Designing a minibinder against a Spirulina MntA antitoxin

The target, an MntA family adenylyltransferase antitoxin from a type VII toxin-antitoxin system: MIHPIAPNSAILQELPYLKMLILFGSRAKGNPHVNSDWDFAVLYDHELYEQMIQKAQSWEFLKIYMVFSDYFQIPSEKIDIVELERCPPLLAYQIAEYGKLLYEEESGLFEKFRQQVVMSEQELLEERKILRDSLESFLQKRGV

The starting binder, a helical protein of 64 residues: MSKVEKLIELFIDLKNNSYYAINYTLYEPVEKVFEEVEDDLSSRLRKLFRKFIERVVERRAELI

This is the structural model for those sequences.
Amino acid sequence: MIHPIAPNSAILQELPYLKMLILFGSRAKGNPHVNSDWDFAVLYDHELYEQMIQKAQSWEFLKIYMVFSDYFQIPSEKIDIVELERCPPLLAYQIAEYGKLLYEEESGLFEKFRQQVVMSEQELLEERKILRDSLESFLQKRGV
Amino acid sequence: MSKVEKLIELFIDLKNNSYYAINYTLYEPVEKVFEEVEDDLSSRLRKLFRKFIERVVERRAELI
């Protein structure tokens, strides 16, 4: 079982740019299967994250997965990390609606996020159609 | 830049640009470079990169 992280935990020391951490997907909904991923959504301090990327380049990206793996004791290949700043509307809605907050740097960050990504039923149907059409196009081009 | 570093950068570009529409111009280089370096990667990194590639498709299916 995954629990909220403490303010002085090792994960925050290794990833000082982390501002918010949310568990989503089947593990948050309570209906995983044995091979289900652990899906995490993150909000980063943009300036500090860019500074860390400038020093470590692309390897910083892999470090994040390894830090999560070591802290939560989850194999790194079972971890998926989504950056909320680059999150498409349908996924952001799912994270806001069904996600479980594990960390926020300041009170109210998660609620602010939830308010920013609300969609109507019609907007949801439209986004699902766009996604379905894109997947079908990809599979058709690869001969599936 | 090493081939592994190139793979990481290509995957970041693919991940950032393929959430709703698979960007085929980014997807093919990721697959090709991964196949070229796969045997040189540690078991942990090989599993991680294989999962990165698979998730481009799987993530979309979960949202439908």

The site has a largely hydrophobic helical face (Trp59, Phe61, Leu62, Tyr65), an acidic patch (Asp37, Asp39, Glu77, Asp80), and a stretch running from Arg86, Pro88 and Leu91 to a helix bearing Leu131, Phe138 and Arg142. All structures and binding effects here come from computation, not experiment. Mutated residues are always the binder's, and each mutant is built on and compared with the current lead, initially the starting binder.

1. Asn16Tyr changes a helix 1 residue that lies against target Arg86. Introduce it and what you get is a large decline in predicted binding. The mutant has no reliable docked structure, so its contacts cannot tell us why.

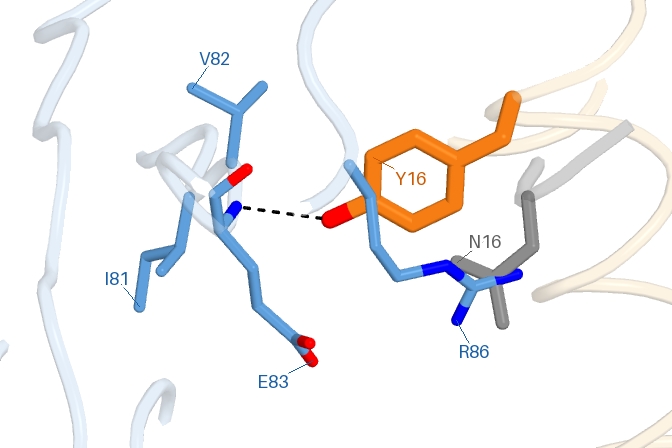
Asn16Tyr near target Val82, Glu83 and Arg86, with the old side chain gray, the new one orange and target residues blue. Each close-up shows one of several predicted models, with close polar atoms joined by dashes; a bond that most other predictions lack is treated as absent in the text.

2. Ile12Phe/Glu31Lys/Ala61Ser alters Ile12, which rests on target Phe61, Glu31, which has no steady partner, and Ala61, which grazes target Leu135. If you make these mutations, predicted binding goes down sharply. Again the binder cannot be placed confidently, and no one mutation can be blamed.

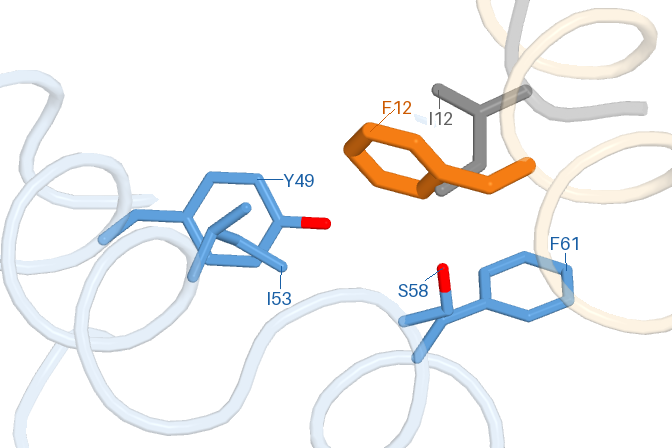
Ile12Phe with target Ile53, Ser58 and Phe61.

3. Ile12His/Tyr19Met/Lys51Arg replaces residues touching, in turn, target Phe61, Pro88 and Leu91, and Glu77. If this set is introduced, binding is predicted to improve greatly, and the mutant becomes the current lead. His12 lies against target Ile53 and Phe61, Met19 meets Arg86, and Arg51, on helix 3, adds a salt bridge to target Asp37. Arginine's reach and broad charged tip plausibly suit the acidic patch, though the credit is shared.

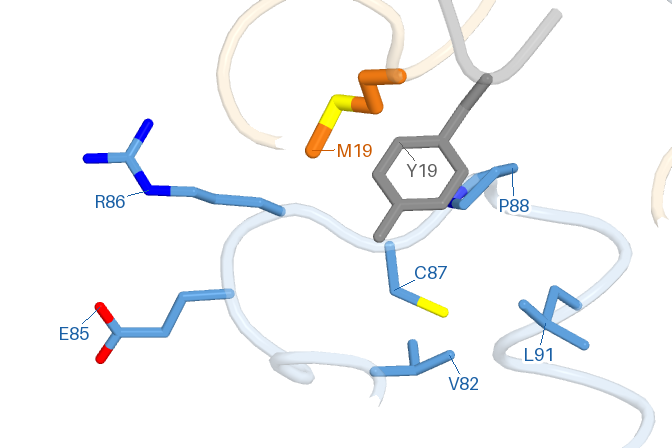
Tyr19Met with target Val82, Arg86, Pro88 and Leu91.

4. Asn16Tyr/Phe52Arg/Arg60Val removes a hydrogen bond to target Arg86, a ring resting on target Phe61 and Tyr65, and an arginine lying across target Leu131 and Leu135. Introduce these and you get better predicted binding, so they are carried forward. Arg52 forms salt bridges with target Asp37 and Asp80 and hydrogen bonds to the backbone of Glu77 and Ile79, while still touching Tyr65. That network is the likeliest source of the gain. Val60 keeps target Leu131, and Tyr16, so costly in the first mutant, sits against Arg86, suggesting that its effect depends on context.

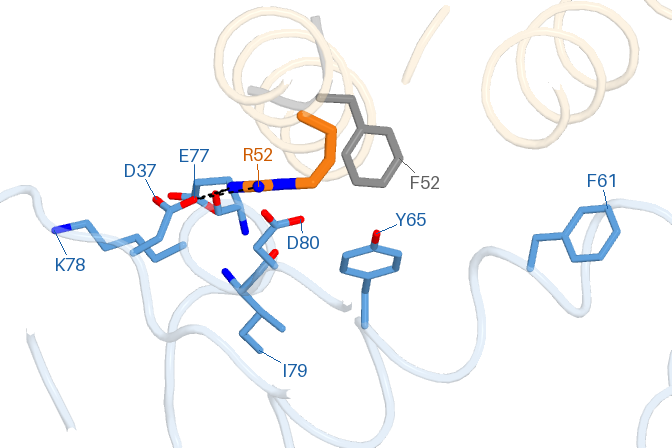
Phe52Arg with target Asp37, Tyr65, Glu77, Ile79 and Asp80.

5. Glu5Phe/Glu9Ala/Leu63His changes Glu5, hydrogen bonded to target Trp59, Glu9, brushing Ser58, and Leu63, nestled against target Leu90, Leu91 and Leu131. Make these mutations and modelled binding goes down. Phe5 touches the tryptophan without a hydrogen bond. His63 gains a backbone hydrogen bond to target Arg128 but keeps only Leu90 among the leucines, probably because a polar ring suits that greasy cluster poorly.

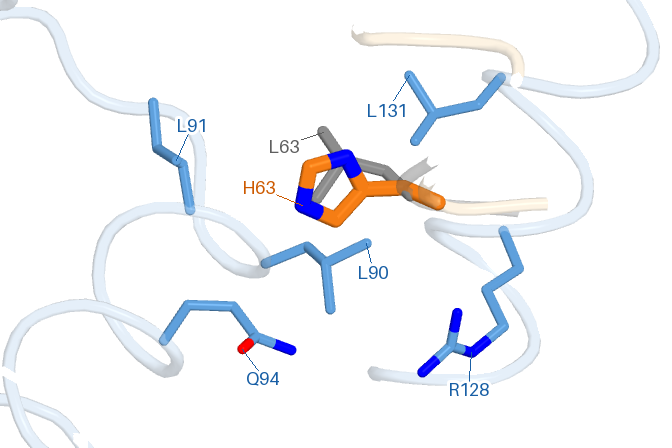
Leu63His with target Leu90, Leu91, Arg128 and Leu131.

6. Glu9Asp/Ile22Tyr/Tyr24Ile alters Glu9 again, along with loop residue Ile22, on target Ser134 and Phe138, and helix 2 residue Tyr24, on target Phe138, Lys141 and Arg142. If these are introduced, binding is expected to weaken greatly. Asp9 hydrogen bonds to target Ser58, but Tyr22 moves to Pro88, losing the backbone bond to Ser134, and Ile24 keeps only Phe138. The hold on the target's last helix seems to loosen.

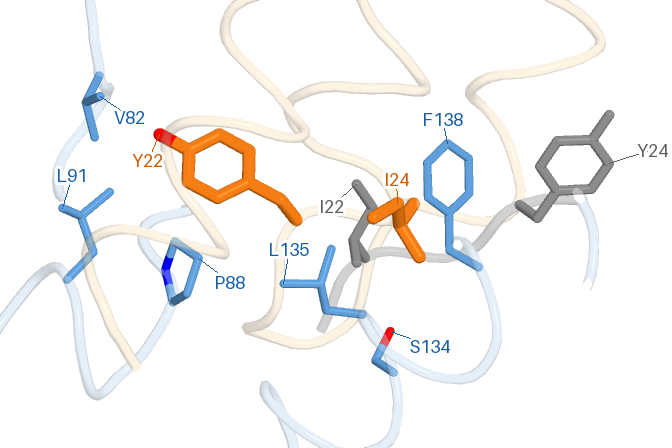
Ile22Tyr and Tyr24Ile near target Pro88, Ser134 and Phe138, with the old binder superposed on the new pose.

7. Arg51Tyr replaces the arginine that pairs with target Asp37 and leans on Glu77. Introduce it and the result is a steep fall in predicted binding. Tyr51 still hydrogen bonds to target Asp37 and touches Glu77 and Lys78, but binder Arg55 loses its salt bridge to target Asp39. A neutral hydrogen bond appears to be a poor substitute for a charge pair here.

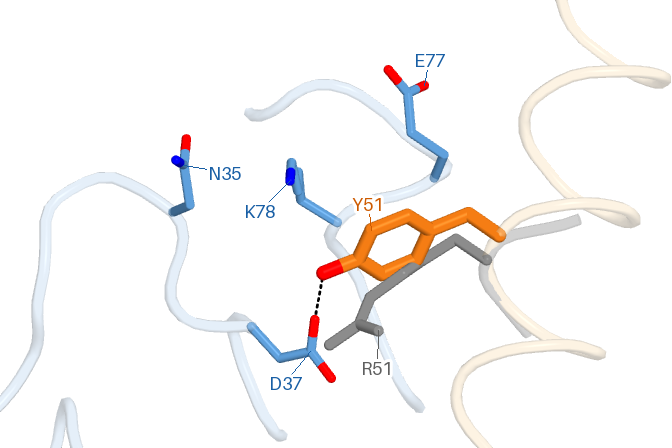
Arg51Tyr with target Asp37, Glu77 and Lys78.

8. Lys15Asn/Leu45Trp/Arg51Asn changes Lys15, which engages target Asp80 and the Ile81 backbone, Leu45, which skims target Trp59, Leu62 and Met66, and Arg51, paired with Asp37. If you make these mutations, predicted binding drops heavily. No dependable pose emerges. Lost positive charge could explain this, as could the tryptophan's bulk.

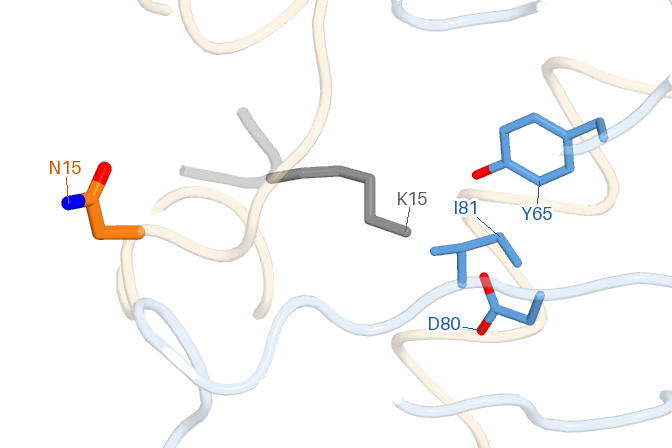
Lys15Asn near target Tyr65, Asp80 and Ile81, with the mutant superposed on the earlier design's pose.

9. Asn23Ile/Glu31Arg/Val60Pro affects Asn23, just touching target Phe138, Glu31, now paired with target Arg142, and Val60, on target Leu131. If these are introduced, computed binding weakens greatly. The binder shifts, and none of the new residues holds a steady contact. Charge reversal opposite an arginine and a proline within helix 3 are both plausible causes.

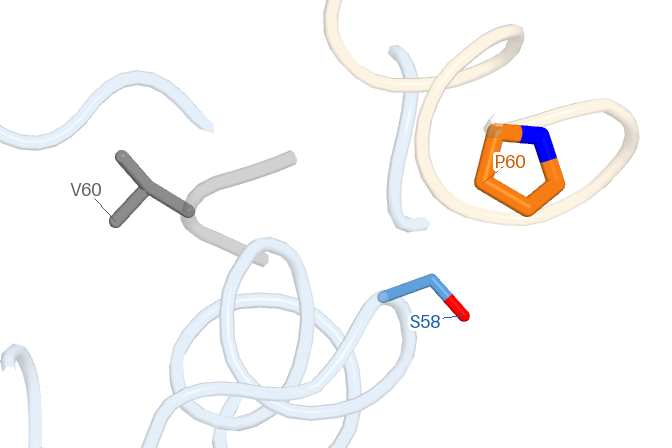
Val60Pro with target Ser58, the old binder being superposed on the new pose.

10. Ile8Leu/Leu48Ile/Arg52Lys changes Ile8, against target Ser58, Trp59 and Leu62, Leu48, against target Tyr65, and Arg52, bridging target Asp37 and Asp80. Introduce them and you get a decline in predicted binding. Leu8 loses target Ser58, and Ile48 turns to Met66 and Ser76. Lys52 keeps the backbone hydrogen bonds but not the salt bridges, suggesting that arginine's shape matters as well as its charge.

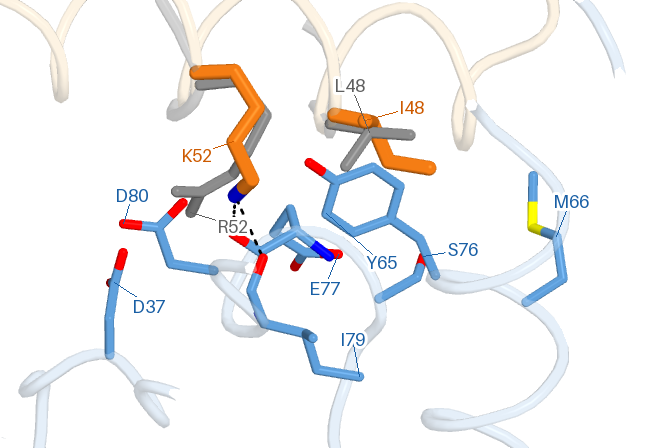
Arg52Lys and Leu48Ile with target Asp37, Tyr65, Met66, Ser76 and Asp80.

11. Ile22Leu/Asn23Asp/Leu45Val changes the loop beside target Ser134 and Phe138, and a helix 3 leucine barely reaching target Trp59, Leu62 and Met66. Make these mutations and predicted binding goes up, giving a new current lead. Leu22 keeps its predecessor's contacts and adds target Leu135, Val45 settles on Leu62, and Asp23 remains peripheral. Binder Met19 also gains target Pro88 and Leu91, so the benefit may come from snugger packing in several places.

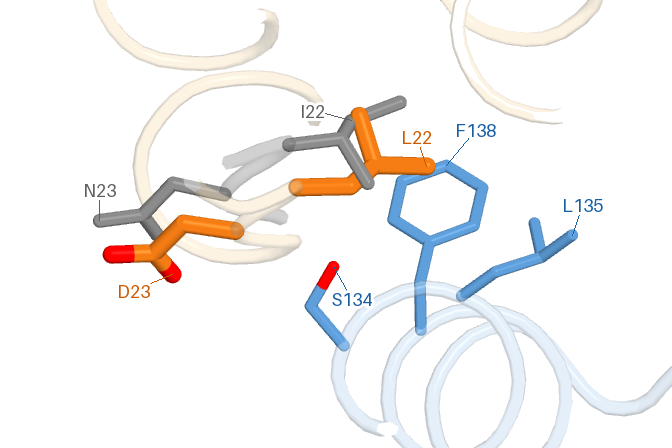
Ile22Leu and Asn23Asp with target Ser134, Leu135 and Phe138.

12. Glu5Asp/Arg52Lys/Arg55Glu alters Glu5, now only brushing target Gln57 and Ser58, and the arginines that between them engage target Asp37, Asp39 and Asp80. If this set is introduced, binding is predicted to weaken severely. There is no trustworthy pose, but a glutamate facing those aspartates would probably be repelled.

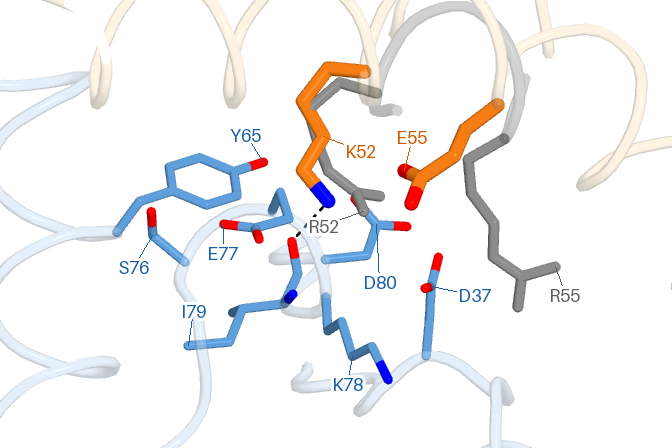
Arg52Lys and Arg55Glu with target Asp37, Glu77 and Asp80.

13. Glu5Asn/Arg51Gln/Arg59Lys changes the same glutamate, Arg51, paired with target Asp37, and Arg59, which touches target Phe24 and bridges Asp39 and Asp80. Introduce these and what you get is much poorer predicted binding. Asn5 hydrogen bonds to target Trp59, and Lys59 leaves Phe24 but keeps its salt bridges and adds Asp37. Gln51 retains only target Glu77, making its lost charge the main suspect, as with Arg51Tyr.

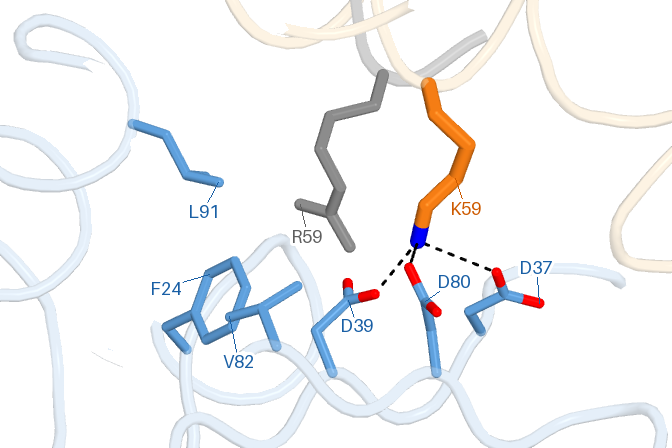
Arg59Lys with target Phe24, Asp37, Asp39 and Asp80.

14. Val33Leu changes a helix 2 residue with no steady target contact. If you make it, predicted binding goes up, and this mutant becomes the current lead. Leu33 has no steady contact either, so the interface does not explain the gain. Leucine's greater helix propensity might help the binder hold its shape.

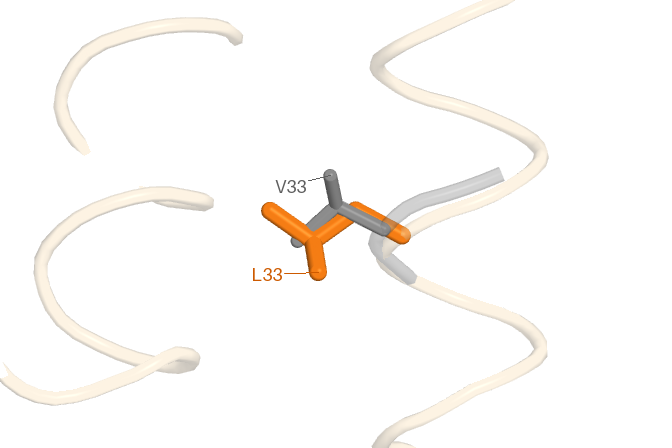
Val33Leu, with no target residue close enough to draw.

15. Glu5Lys/Arg52Thr/Arg55Leu replaces Glu5, back on target Trp59, and the arginines serving target Asp37, Asp39 and Asp80. If these are introduced, modelled binding weakens greatly. Lys5 hydrogen bonds to target Gln57, Thr52 has no steady partner, and Leu55 merely rests on Asp80. The acidic patch is probably left short of countercharge.

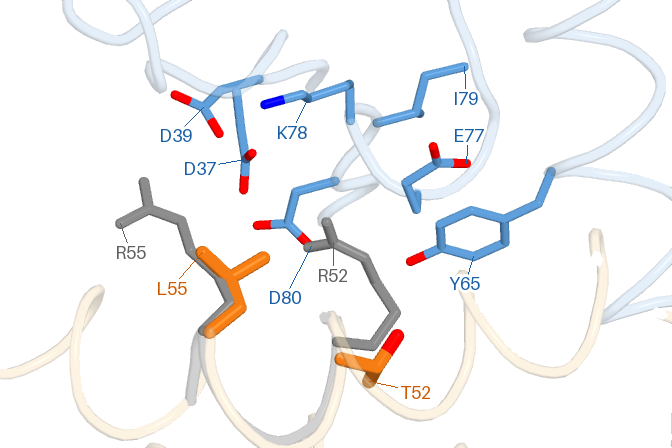
Arg52Thr and Arg55Leu with target Asp37, Asp39 and Asp80.

16. Glu9Val/Leu26Arg/Ile64Val changes Glu9, grazing target Ser58, Leu26, without a steady partner, and terminal Ile64, on target Leu131, Arg132 and Leu135. Introduce them and you get essentially no shift in predicted binding, so the current lead stays. Val9 and Arg26 remain on the sidelines, while Val64 gives up target Leu135 and a backbone bond to Arg128. These margins seem forgiving.

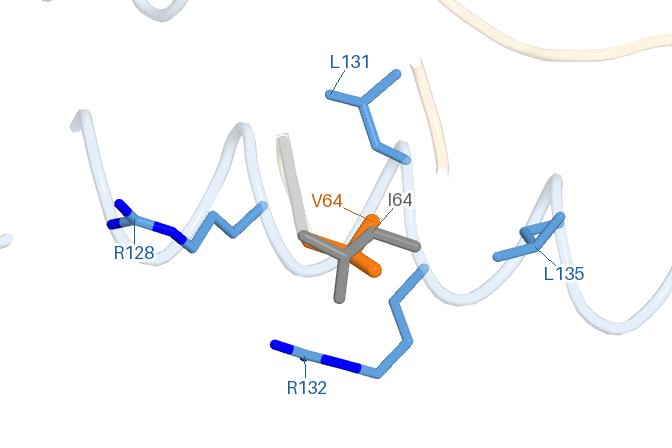
Ile64Val with target Arg128, Leu131, Arg132 and Leu135.

17. Ser2Arg/Tyr27Val/Arg52His alters Ser2, just reaching target Trp59, Tyr27, against target Phe138 and Arg142, and Arg52 in the acidic patch. Make these mutations and predicted binding goes down steeply. Arg2 finds no partner, Val27 keeps only target Phe138, and His52 only the bond to the Ile79 backbone. Either shortened side chain could be responsible.

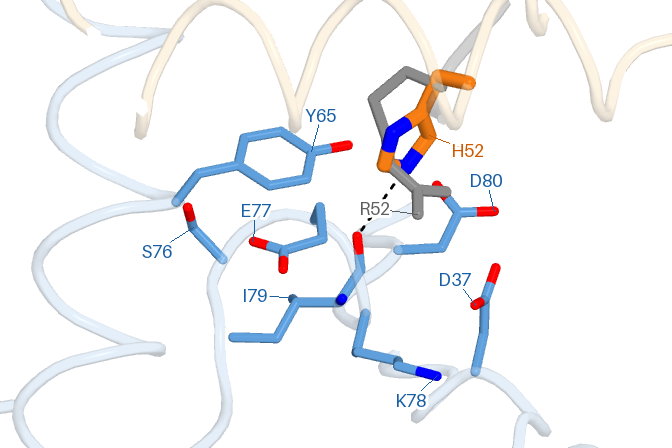
Arg52His with target Asp37, Tyr65, Ile79 and Asp80.

18. Tyr27Lys removes the helix 2 ring lying against target Phe138 and Arg142. If it is introduced, binding is expected to weaken greatly. Lys27 makes no steady contact, and binder Leu22 loses target Phe138 and its bond to Ser134. The ring apparently steadies this whole corner, and a lysine may also be unwelcome beside an arginine.

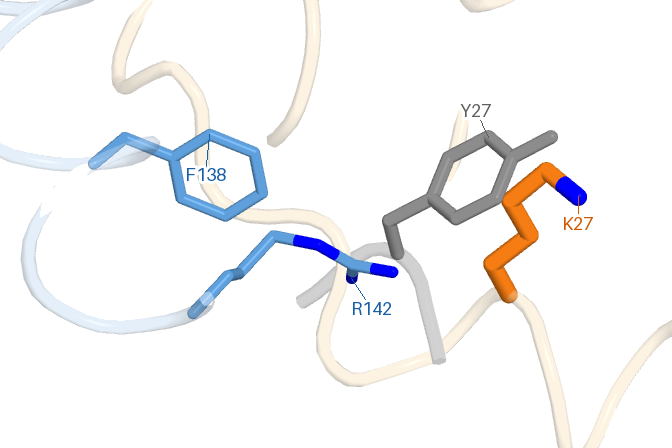
Tyr27Lys with target Phe138 and Arg142.

19. Glu5Met/Arg44His/Leu48His changes Glu5, on target Trp59, Arg44, which engages target Met66, Ser69 and Asp70, and Leu48, on target Tyr65. Introduce these and what you get is a decline in predicted binding. Met5 moves to target Gln57 and Ser58, His44 trades its partners for Ser76, and His48 touches Leu62 and Tyr65. Losing the Asp70 salt bridge may contribute.

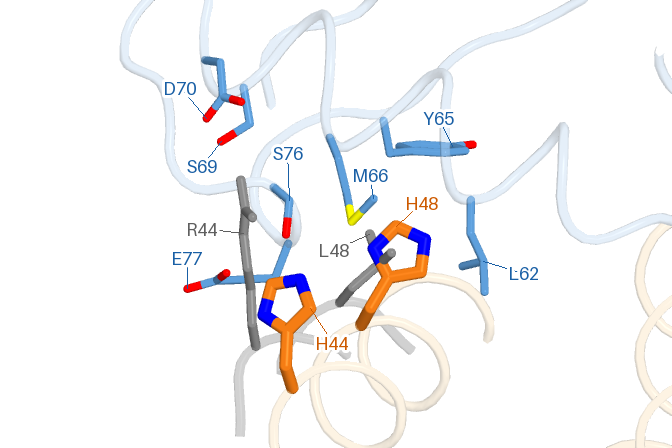
Leu48His and Arg44His with target Leu62, Tyr65, Asp70 and Ser76.

The best design is mutant 14, which includes the mutations of mutants 3, 4 and 11. It has a confidently modelled interface and is predicted to bind far better than the starting binder.

Its sequence: MSKVEKLIELFHDLKYNSMYALDYTLYEPVEKLFEEVEDDLSSRVRKLFRRRIERVVERVAELI

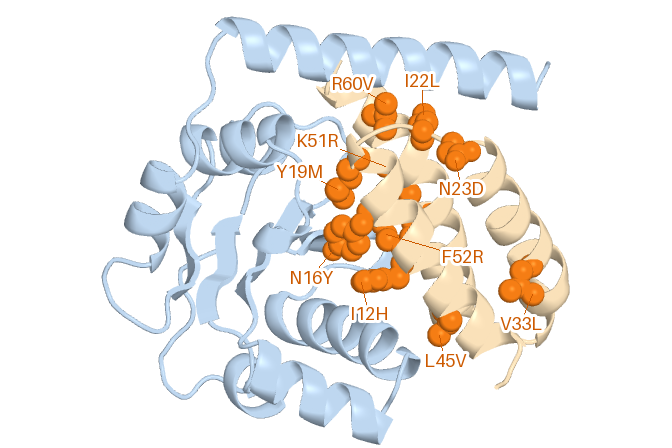
The final complex, with the target pale blue, the binder pale orange and side chains that differ from the start as orange spheres.

The predictions favor, above all, positive charge facing target Asp37, Asp39 and Asp80, supplied by binder Lys15 and arginines at 51, 52, 55 and 59. The evidence is cleanest for Arg51, and every mutant that replaces Arg52 fares worse, though always alongside other mutations. They also favor an aromatic ring at binder position 27 against target Phe138 and Arg142, supported by Tyr24, Leu22 and Glu31. Aliphatic side chains suit the hydrophobic surfaces, with binder Ile8 and Val45 on target Leu62, and Met19 and Leu63 around target Leu91. The things to avoid are neutral or acidic replacements for the central arginines, loss of the ring at 27 and, more tentatively, a polar residue at 63 or proline in helix 3.